The surface this binder covers on its target, an acylphosphatase from Tropicimonas, is a strip made of one helix and a neighbouring strand, with acidic side chains along much of it and a few hydrophobic ones between them. Acylphosphatases are small enzymes that hydrolyse acyl phosphates. The binder is a nanobody, and it meets this strip with its second loop, CDR2. Everything below, structures and outcomes alike, is computed by a model rather than measured, and whether any of these designs binds is unknown.

Target sequence: MEWDVVKVRVHGRVQGVGYRAWCREEAAVRGLNGWVRNESDGSVTVLIAGPTSTVAEMARLLEHGPSAARVTEVESAHHSGKVAQGFRIEL

Starting binder sequence: EVQLVESGGGLVQAGGSLRLSCVASGIITNENRLAWYRQPPGNERDWVATIVRVSKFYADSVKGRFTVSRDNAKNTLYLQMNSLEPEDTATYYCWDDNRKIWGQGTLVTVSS

Folding the sequences together gives this model.
């Protein structure tokens, strides 16, 4: 089973719209590890780790976010390094 | 038969900027996976950037300096290149991954 770790930067109207809570829930039901946090520039950064197909599915969901979000751009890159088990909101 | 035509290449000094265009003769939608590649003189063709839907991907060597974008109404893919370095010298190619077609290339030369 191939494993992937991807760091995703999400731009748009993505803070104050429930994005992080939504992200944590969607990642948790899929068994993905990682974290999500707000950035000072108004963007949201997400680290997701898991089976390649599951990471790809989650990445597609991040393009939309919860219903109140308006995602305008997503930048993604492979991330090297260990990722702790579980998914959490980082401050 | 869809064709891709690159333009905007030329000679520029290090630190300068260029904007490349790739015009498709057919319809482009958000579901088209479009990319830029480059081939330095005497070397293999290297991936530079990809755009599909709202997602953008960049090679480490260009991240922060290059921006890929598109205008579907104009069937055009763009590459904005800033802070150019001599190592960016290459022929730049447009690639449509859905149709598996290449453009003919546009030469970018960055002088020190």
């Amino acid at each position: 089973m191939e494993w992937d770790v991807v760091k995703v930067r999400v731009h748009g109207r993505v803070q104050g719209v429930g994005y992080r809570a939504w992200c944590r829930e969607e990642a948790a039901v899929r068994g993905l590890n990682g974290w999500v946090r707000n950035e000072s520039d108004g963007s949201v950064t997400v680290l997701i780790a898991g089976p390649t197909s599951t990471v790809a599915e989650m990445a597609r969901l991040l393009e939309h976010g919860p219903s109140a979000a308006r995602v305008t751009e997503v930048e993604s890159a492979h991330h090297s390094g260990k990722v702790a088990q579980g998914f959490r909101i980082e401050l | 038969e869809v064709q891709l035509v690159e333009s905007g290449g030329g000679l520029v000094q290090a630190g300068g900027s260029l904007r490349l265009s790739c015009v498709a003769s057919g319809i482009i939608t958000n579901e088209n996976r479009l990319a830029w590649y480059r081939q330095p003189p005497g070397n293999e063709r290297d991936w530079v950037a990809t755009i599909v839907r709202v997602s953008k991907f960049y090679a480490d060597s260009v991240k922060g300096r290059f921006t890929v974008s598109r205008d579907n109404a104009k069937n055009t893919l763009y590459l904005q290149m800033n802070s150019l370095e001599p190592e960016d010298t290459a022929t730049y190619y447009c690639w449509d991954d859905n149709r598996k077609i290449w453009g003919q290339g546009t030469l970018v030369t960055v002088s020190s």

Residues are numbered straight along each chain as shown, not by an antibody scheme. On the target, the helix contributes A59, R60 and E63, and the strand runs from V71 to H78. In the starting binder, R53 forms a salt bridge with target E63 but also sits near the like-charged R60. V54 packs against E63, T72 and V74, and its backbone hydrogen-bonds to the backbone of V74. S55 hydrogen-bonds to E63. K56 pairs with E73 through a salt bridge, while its backbone bonds to V74 and S76. F57 rests on S76. This design is the first incumbent.

The thing to know about V54I combined with F57K is that the pair is predicted to strengthen the interaction with the target. V54 in the binder packs on E63, T72 and V74; I54 keeps the first two and the backbone bond to V74, and reaches V71. F57 packs on S76, whereas K57 only grazes it. Elsewhere, Y58 gains a backbone bond to S76 and binder K63 settles on A77, while R53 loses its packing on E63 and S55 its hydrogen bond there. The larger hydrophobic side chain at 54 probably suits V71, but the two substitutions are not separated. The double variant becomes the incumbent.

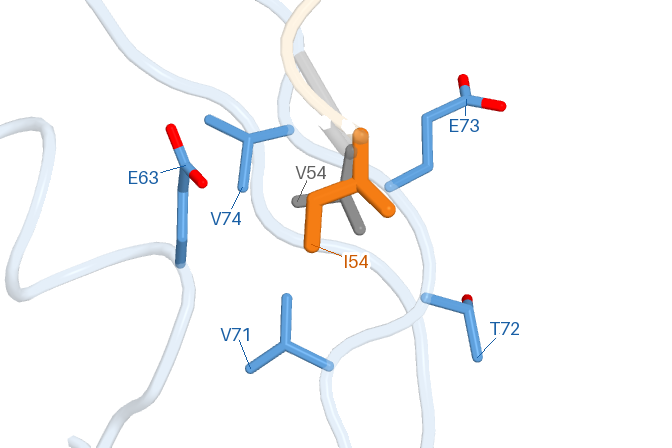
V54I beside target residues E63, V71, T72, E73 and V74, with the old side chain in gray, the new one in orange and the target in blue. Only one of the repeated predictions is pictured each time, with dashes for its possible hydrogen bonds; the discussion ignores those that don't recur across predictions.

In the I54S, S55T variant, recognition of the target is predicted to be far poorer than in the incumbent. I54 packs on E63, V71 and T72 and holds V74 through its backbone; S55 makes only slight contact with E63 and V74. The model offers no trustworthy placement for the variant, so its own contacts are unknown. A likely reason is that serine at 54 is small and polar where the incumbent has a hydrophobic side chain against V71. The share due to S55T cannot be told. The incumbent stays.

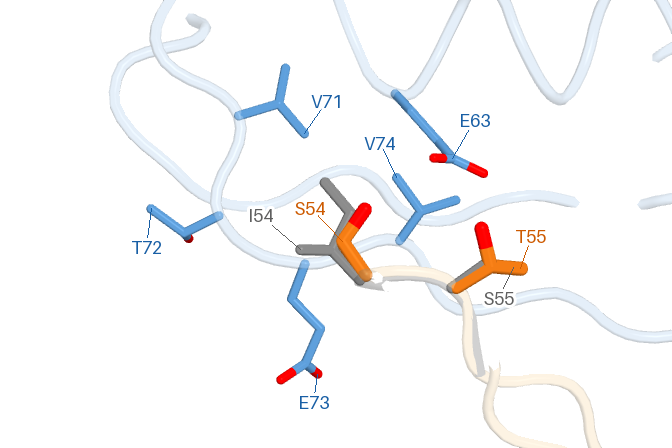
I54S and S55T, laid onto the earlier design's pose, near target residues E63, V71, T72, E73 and V74.

So here's the deal with the I54V, Y58L variant: it is predicted to bind the target far worse. I54 has the contacts just described, and Y58 contributes a backbone bond to S76. Neither new side chain is placed reliably. Valine is hydrophobic like isoleucine but smaller, so lost bulk at 54 may matter, as may the loss of the aromatic ring at 58; the pair leaves both possibilities open. The incumbent is unchanged.

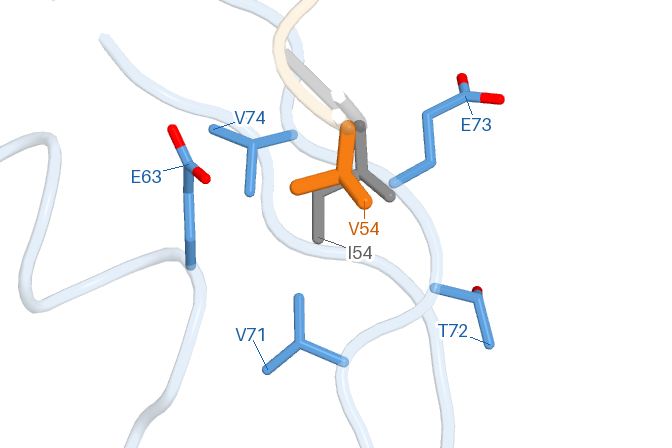
I54V, laid onto the earlier design's pose, near target residues E63, V71, T72, E73 and V74.

Here's the takeaway for S55Q with Y58F: predicted binding improves. S55 barely reaches E63 and V74, but Q55 packs on both, hydrogen-bonds to E63 and also bonds to the backbone of A59 on the helix. F58 keeps the backbone bond to S76 that Y58 makes and adds packing on E75. The neighbouring I54 now packs on E73 and V74 as well. Glutamine's longer polar side chain plausibly explains the new reach to the helix, though the gain belongs to the pair as tested. Both substitutions are carried forward in the new incumbent.

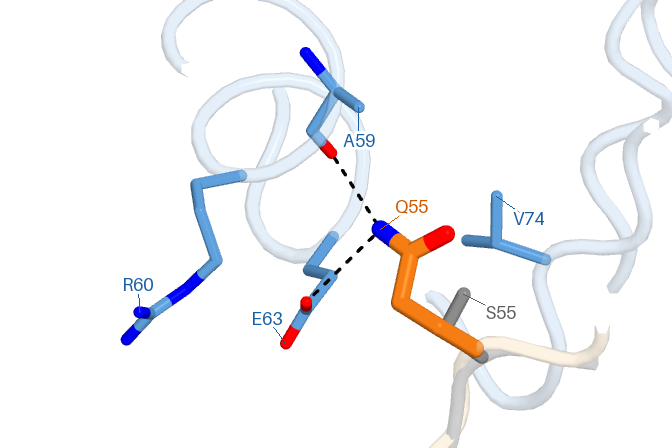
S55Q near target residues A59, R60, E63 and V74.

The thing to know about R53A together with I54D is that the pair is predicted to weaken the interaction with the target severely. In the incumbent, R53 holds E63 by a salt bridge and packs on R60, despite the like charge there, and I54 packs along E63, V71, T72, E73 and V74. No dependable pose emerges for the variant. Alanine cannot form the salt bridge, and aspartate would bring a negative charge towards the acidic E63 and E73; either could be costly, and the test does not divide the blame. The incumbent stands.

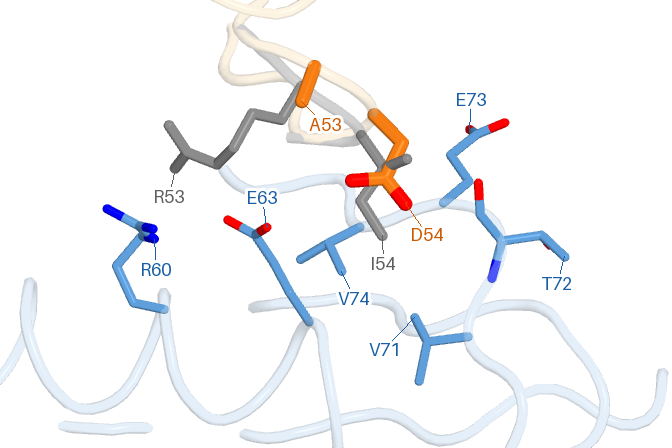
R53A and I54D, laid onto the earlier design's pose, near target residues R60, E63, V71, T72, E73 and V74.

In the R53G, I54T variant, recognition of the target is predicted to be much poorer than in the incumbent. The same two positions are at stake: the R53 salt bridge to E63, and the I54 packing over E63 and the strand from V71 to V74. Again the model cannot settle on a placement. Glycine has no side chain with which to answer E63, and threonine is smaller and more polar than isoleucine, so a loss on both counts is a reasonable inference, without a way to rank them. Neither substitution is kept.

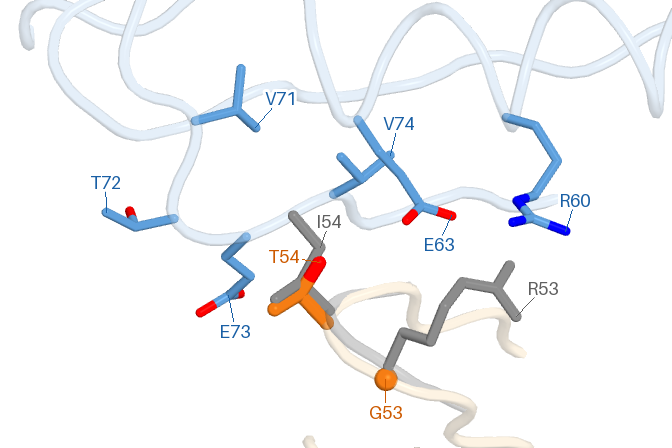
R53G and I54T, laid onto the earlier design's pose, near target residues R60, E63, V71, T72, E73 and V74.

So here's the deal with the I54M, K56S variant: it is predicted to bind the target worse. Here a pose is available, but a different one. M54 packs on V8, A59, L62, E63 and V74, so it finds hydrophobic partners yet leaves V71, T72 and E73. K56 in the incumbent packs on E73 and E75, forms a salt bridge with E73 and bonds through its backbone to V74 and S76; S56 has only a hydrogen bond to S76. Losing the positive charge opposite E73 is a plausible part of the cost, but the shifted pose blurs any finer account. The incumbent remains.

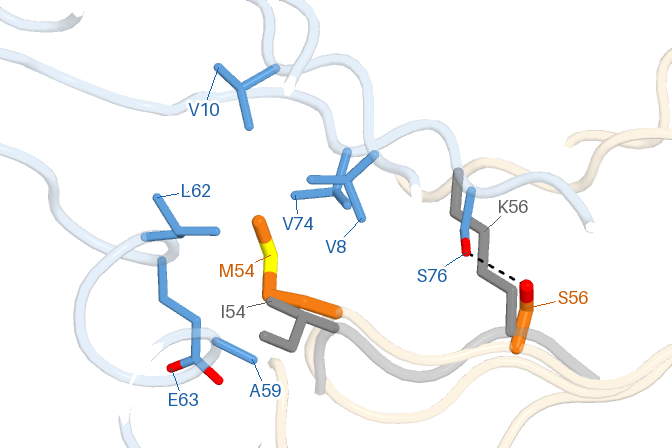
I54M and K56S, with the old binder laid onto the new pose, near target residues V8, V10, A59, L62, E63, V74 and S76.

Here's the takeaway for R53K, tested alone: predicted binding deteriorates sharply. R53 forms the salt bridge with E63 and packs on R60. Lysine keeps the positive charge, yet the model gives K53 no reliable position. Because nothing else changes, the drop belongs to this substitution, and it suggests that charge by itself does not replace arginine here; the larger, flatter charged group of arginine may be what counts. R53 is retained.

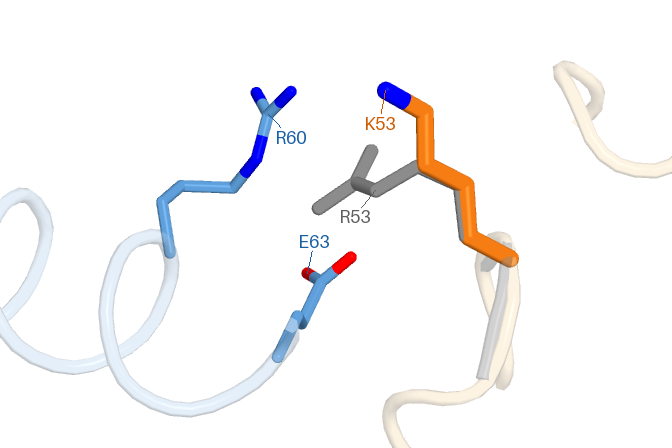
R53K, laid onto the earlier design's pose, near target residues R60 and E63.

The thing to know about R53Y plus F58Y is that the pair is predicted to weaken the interaction with the target by a wide margin. R53 supplies the salt bridge to E63, and F58 packs on E75 while its backbone bonds to S76. Neither tyrosine is placed with confidence. Y53 is aromatic but uncharged, so it cannot restore the salt bridge, which may account for much of the loss. What F58Y adds to it is not isolated. The incumbent holds.

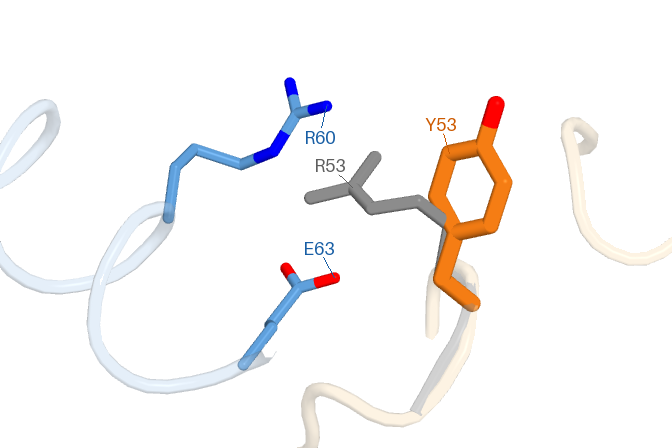
R53Y, laid onto the earlier design's pose, near target residues R60 and E63.

In the I54V variant, now without any partner, recognition of the target is predicted to be far poorer than in the incumbent. I54 packs on E63, V71, T72, E73 and V74 and bonds to V74 through its backbone; the placement of V54 is not trustworthy. The single substitution shows that valine is enough to cause a large predicted drop in this background. Its smaller size is the obvious candidate, yet the starting design carries valine here with a usable pose, so the effect seems to depend on the surrounding loop. I54 stays.

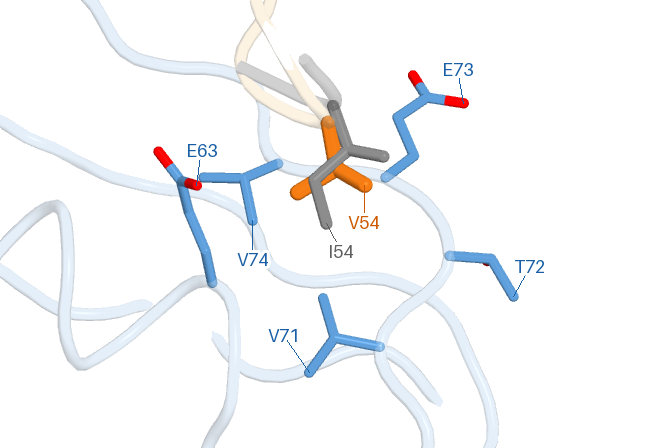
I54V near target residues E63, V71, T72, E73 and V74.

So here's the deal with the F58S variant: it is predicted to bind the target far worse. F58 packs on E75 and bonds to S76 through its backbone. S58 keeps that backbone bond but loses the packing. With only one residue changed, the comparison points to the side chain: serine is probably too small to cover E75 as phenylalanine does. The incumbent keeps F58.

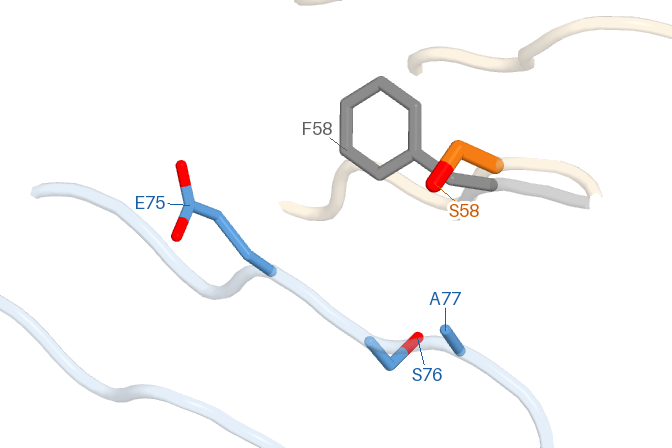
F58S near target residues E75, S76 and A77.

Here's the takeaway for N32T: predicted binding improves. This residue lies in CDR1, away from the CDR2 contacts, and neither N32 nor T32 has a steady contact with the target. The contacts therefore do not explain the gain. An indirect effect within the binder is possible, but nothing here demonstrates one. T32 joins the incumbent.

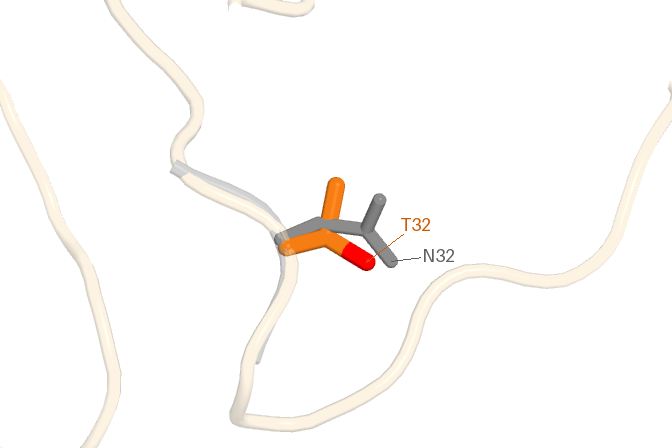
N32T in the binder, with no target residue close enough to be drawn.

The thing to know about R53Y with F58Y, repeated now that T32 is in place, is that the pair is again predicted to weaken the interaction with the target greatly. R53 in this incumbent packs on both R60 and E63 and keeps its salt bridge to E63; F58 still covers E75. Once more the variant has no dependable pose. The missing positive charge at 53 remains the simplest explanation, and T32 does not offset the loss. The incumbent is unchanged.

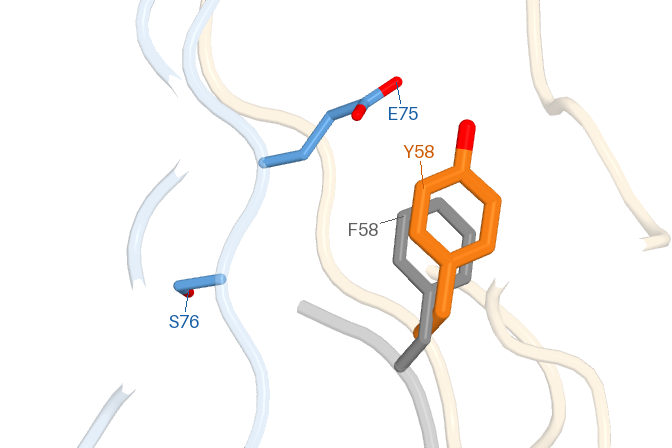
F58Y near target residues E75 and S76.

In the F58W variant, recognition of the target is predicted to be poorer than in the incumbent. W58 retains the backbone bond to S76 but not the packing on E75 that F58 provides. Tryptophan is aromatic too, so an aromatic ring alone is evidently not sufficient in the model; its greater bulk may fit less well beside E75. F58 is kept.

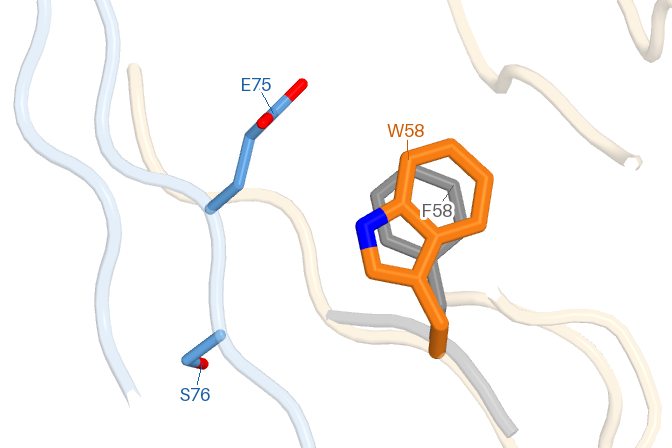
F58W near target residues E75 and S76.

So here's the deal with the K57Q, F58S variant: it is predicted to bind the target worse. K57 and Q57 both make only slight contact with S76, so little changes there. S58 loses the packing on E75 and the backbone bond to S76, and merely brushes S76 and A77. I54 also gives up its packing on E73, and binder K63 its packing on A77. The small serine at 58 is the likelier source of the loss, although K57Q is not tested separately. The incumbent stays.

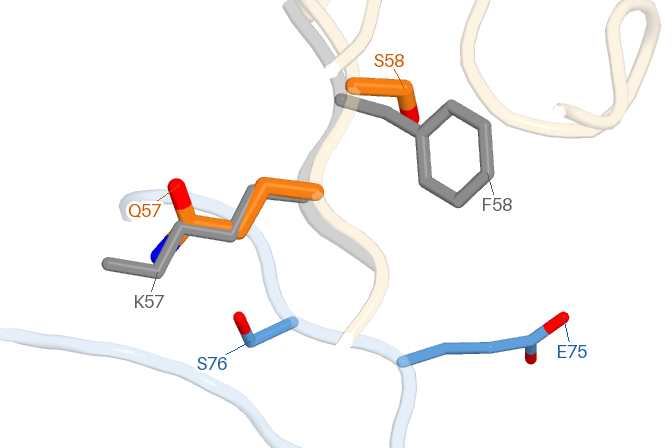
K57Q and F58S near target residues E75 and S76.

Here's the takeaway for R53S joined to K56Y: predicted binding deteriorates badly. These positions carry the two salt bridges, R53 to E63 and K56 to E73, and K56 also packs on E73 and E75. The variant's pose is not reliable. Serine and tyrosine are both uncharged, so neither can rebuild a salt bridge, which fits the size of the drop without showing which loss matters more. Both original residues remain.

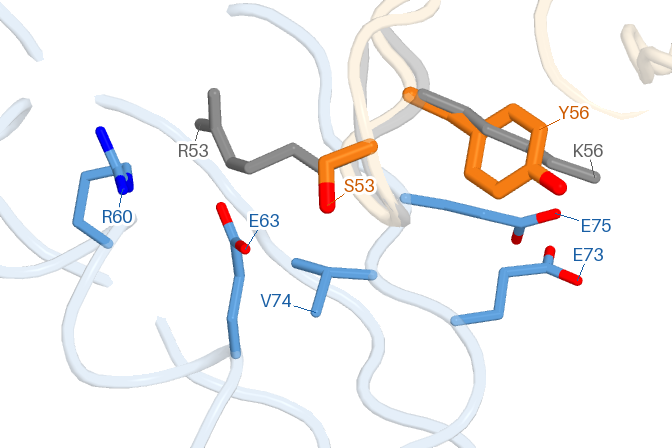
R53S and K56Y, laid onto the earlier design's pose, near target residues R60, E63, E73, V74 and E75.

The thing to know about R53A alongside F58M is that the pair is predicted to weaken the interaction with the target heavily. R53 offers its salt bridge to E63 and F58 its packing on E75, and the model finds no convincing placement for the replacements. Alanine is small and uncharged, so the salt bridge cannot form; methionine is hydrophobic but not aromatic, and its separate effect is unknown. The incumbent is retained.

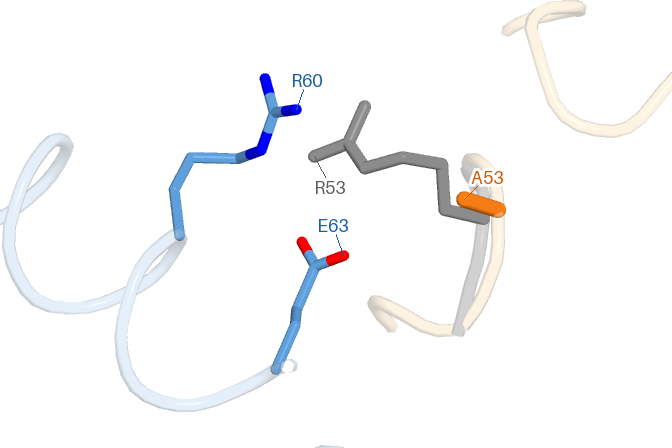
R53A, laid onto the earlier design's pose, near target residues R60 and E63.

The overall best is therefore the incumbent that carries N32T, V54I, S55Q, F57K and Y58F. It is predicted to bind far better than the starting design, with moderate confidence in its modelled interface.

Final binder sequence: EVQLVESGGGLVQAGGSLRLSCVASGIITNETRLAWYRQPPGNERDWVATIVRIQKKFADSVKGRFTVSRDNAKNTLYLQMNSLEPEDTATYYCWDDNRKIWGQGTLVTVSS

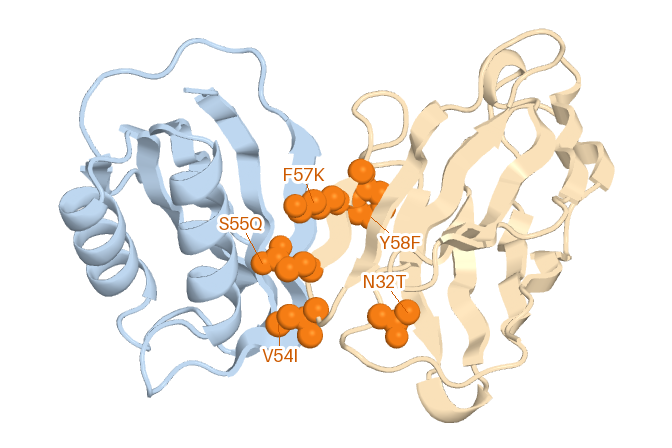
The whole final complex, with the target in pale blue, the binder in pale orange and the side chains that differ from the start as orange spheres.

What this target wants, as far as the predictions go, is a CDR2 that answers its acidic residues with positive charge and fills the space between them with the right hydrophobic shapes. At binder position 53 they favor arginine, which pairs with E63. Lysine alone brings a large predicted loss, and alanine, glycine, serine and tyrosine fare no better, though always alongside a second substitution. At 54 they favor isoleucine, packed along E63 and the strand from V71 to V74. Valine costs much in the improved loop, and small polar or acidic residues appear only in pairs that do badly; methionine comes with K56S and a changed pose.

At 55, a longer polar side chain is favored: glutamine reaches E63 and the backbone of A59, with the caution that it arrives together with Y58F. At 56, lysine suits E73 and E75, but its replacements are tested only in pairs, so its own weight is uncertain. At 58, phenylalanine packs on E75; serine and tryptophan each lose that packing and are predicted to do worse. Position 57 touches the target only lightly, and lysine there is never judged alone. The benefit of T32 is a reminder that a predicted gain can come from a residue with no steady contact at all. The predictions advise against removing the charge at 53, trimming or polarizing 54, and giving up the packing at 58.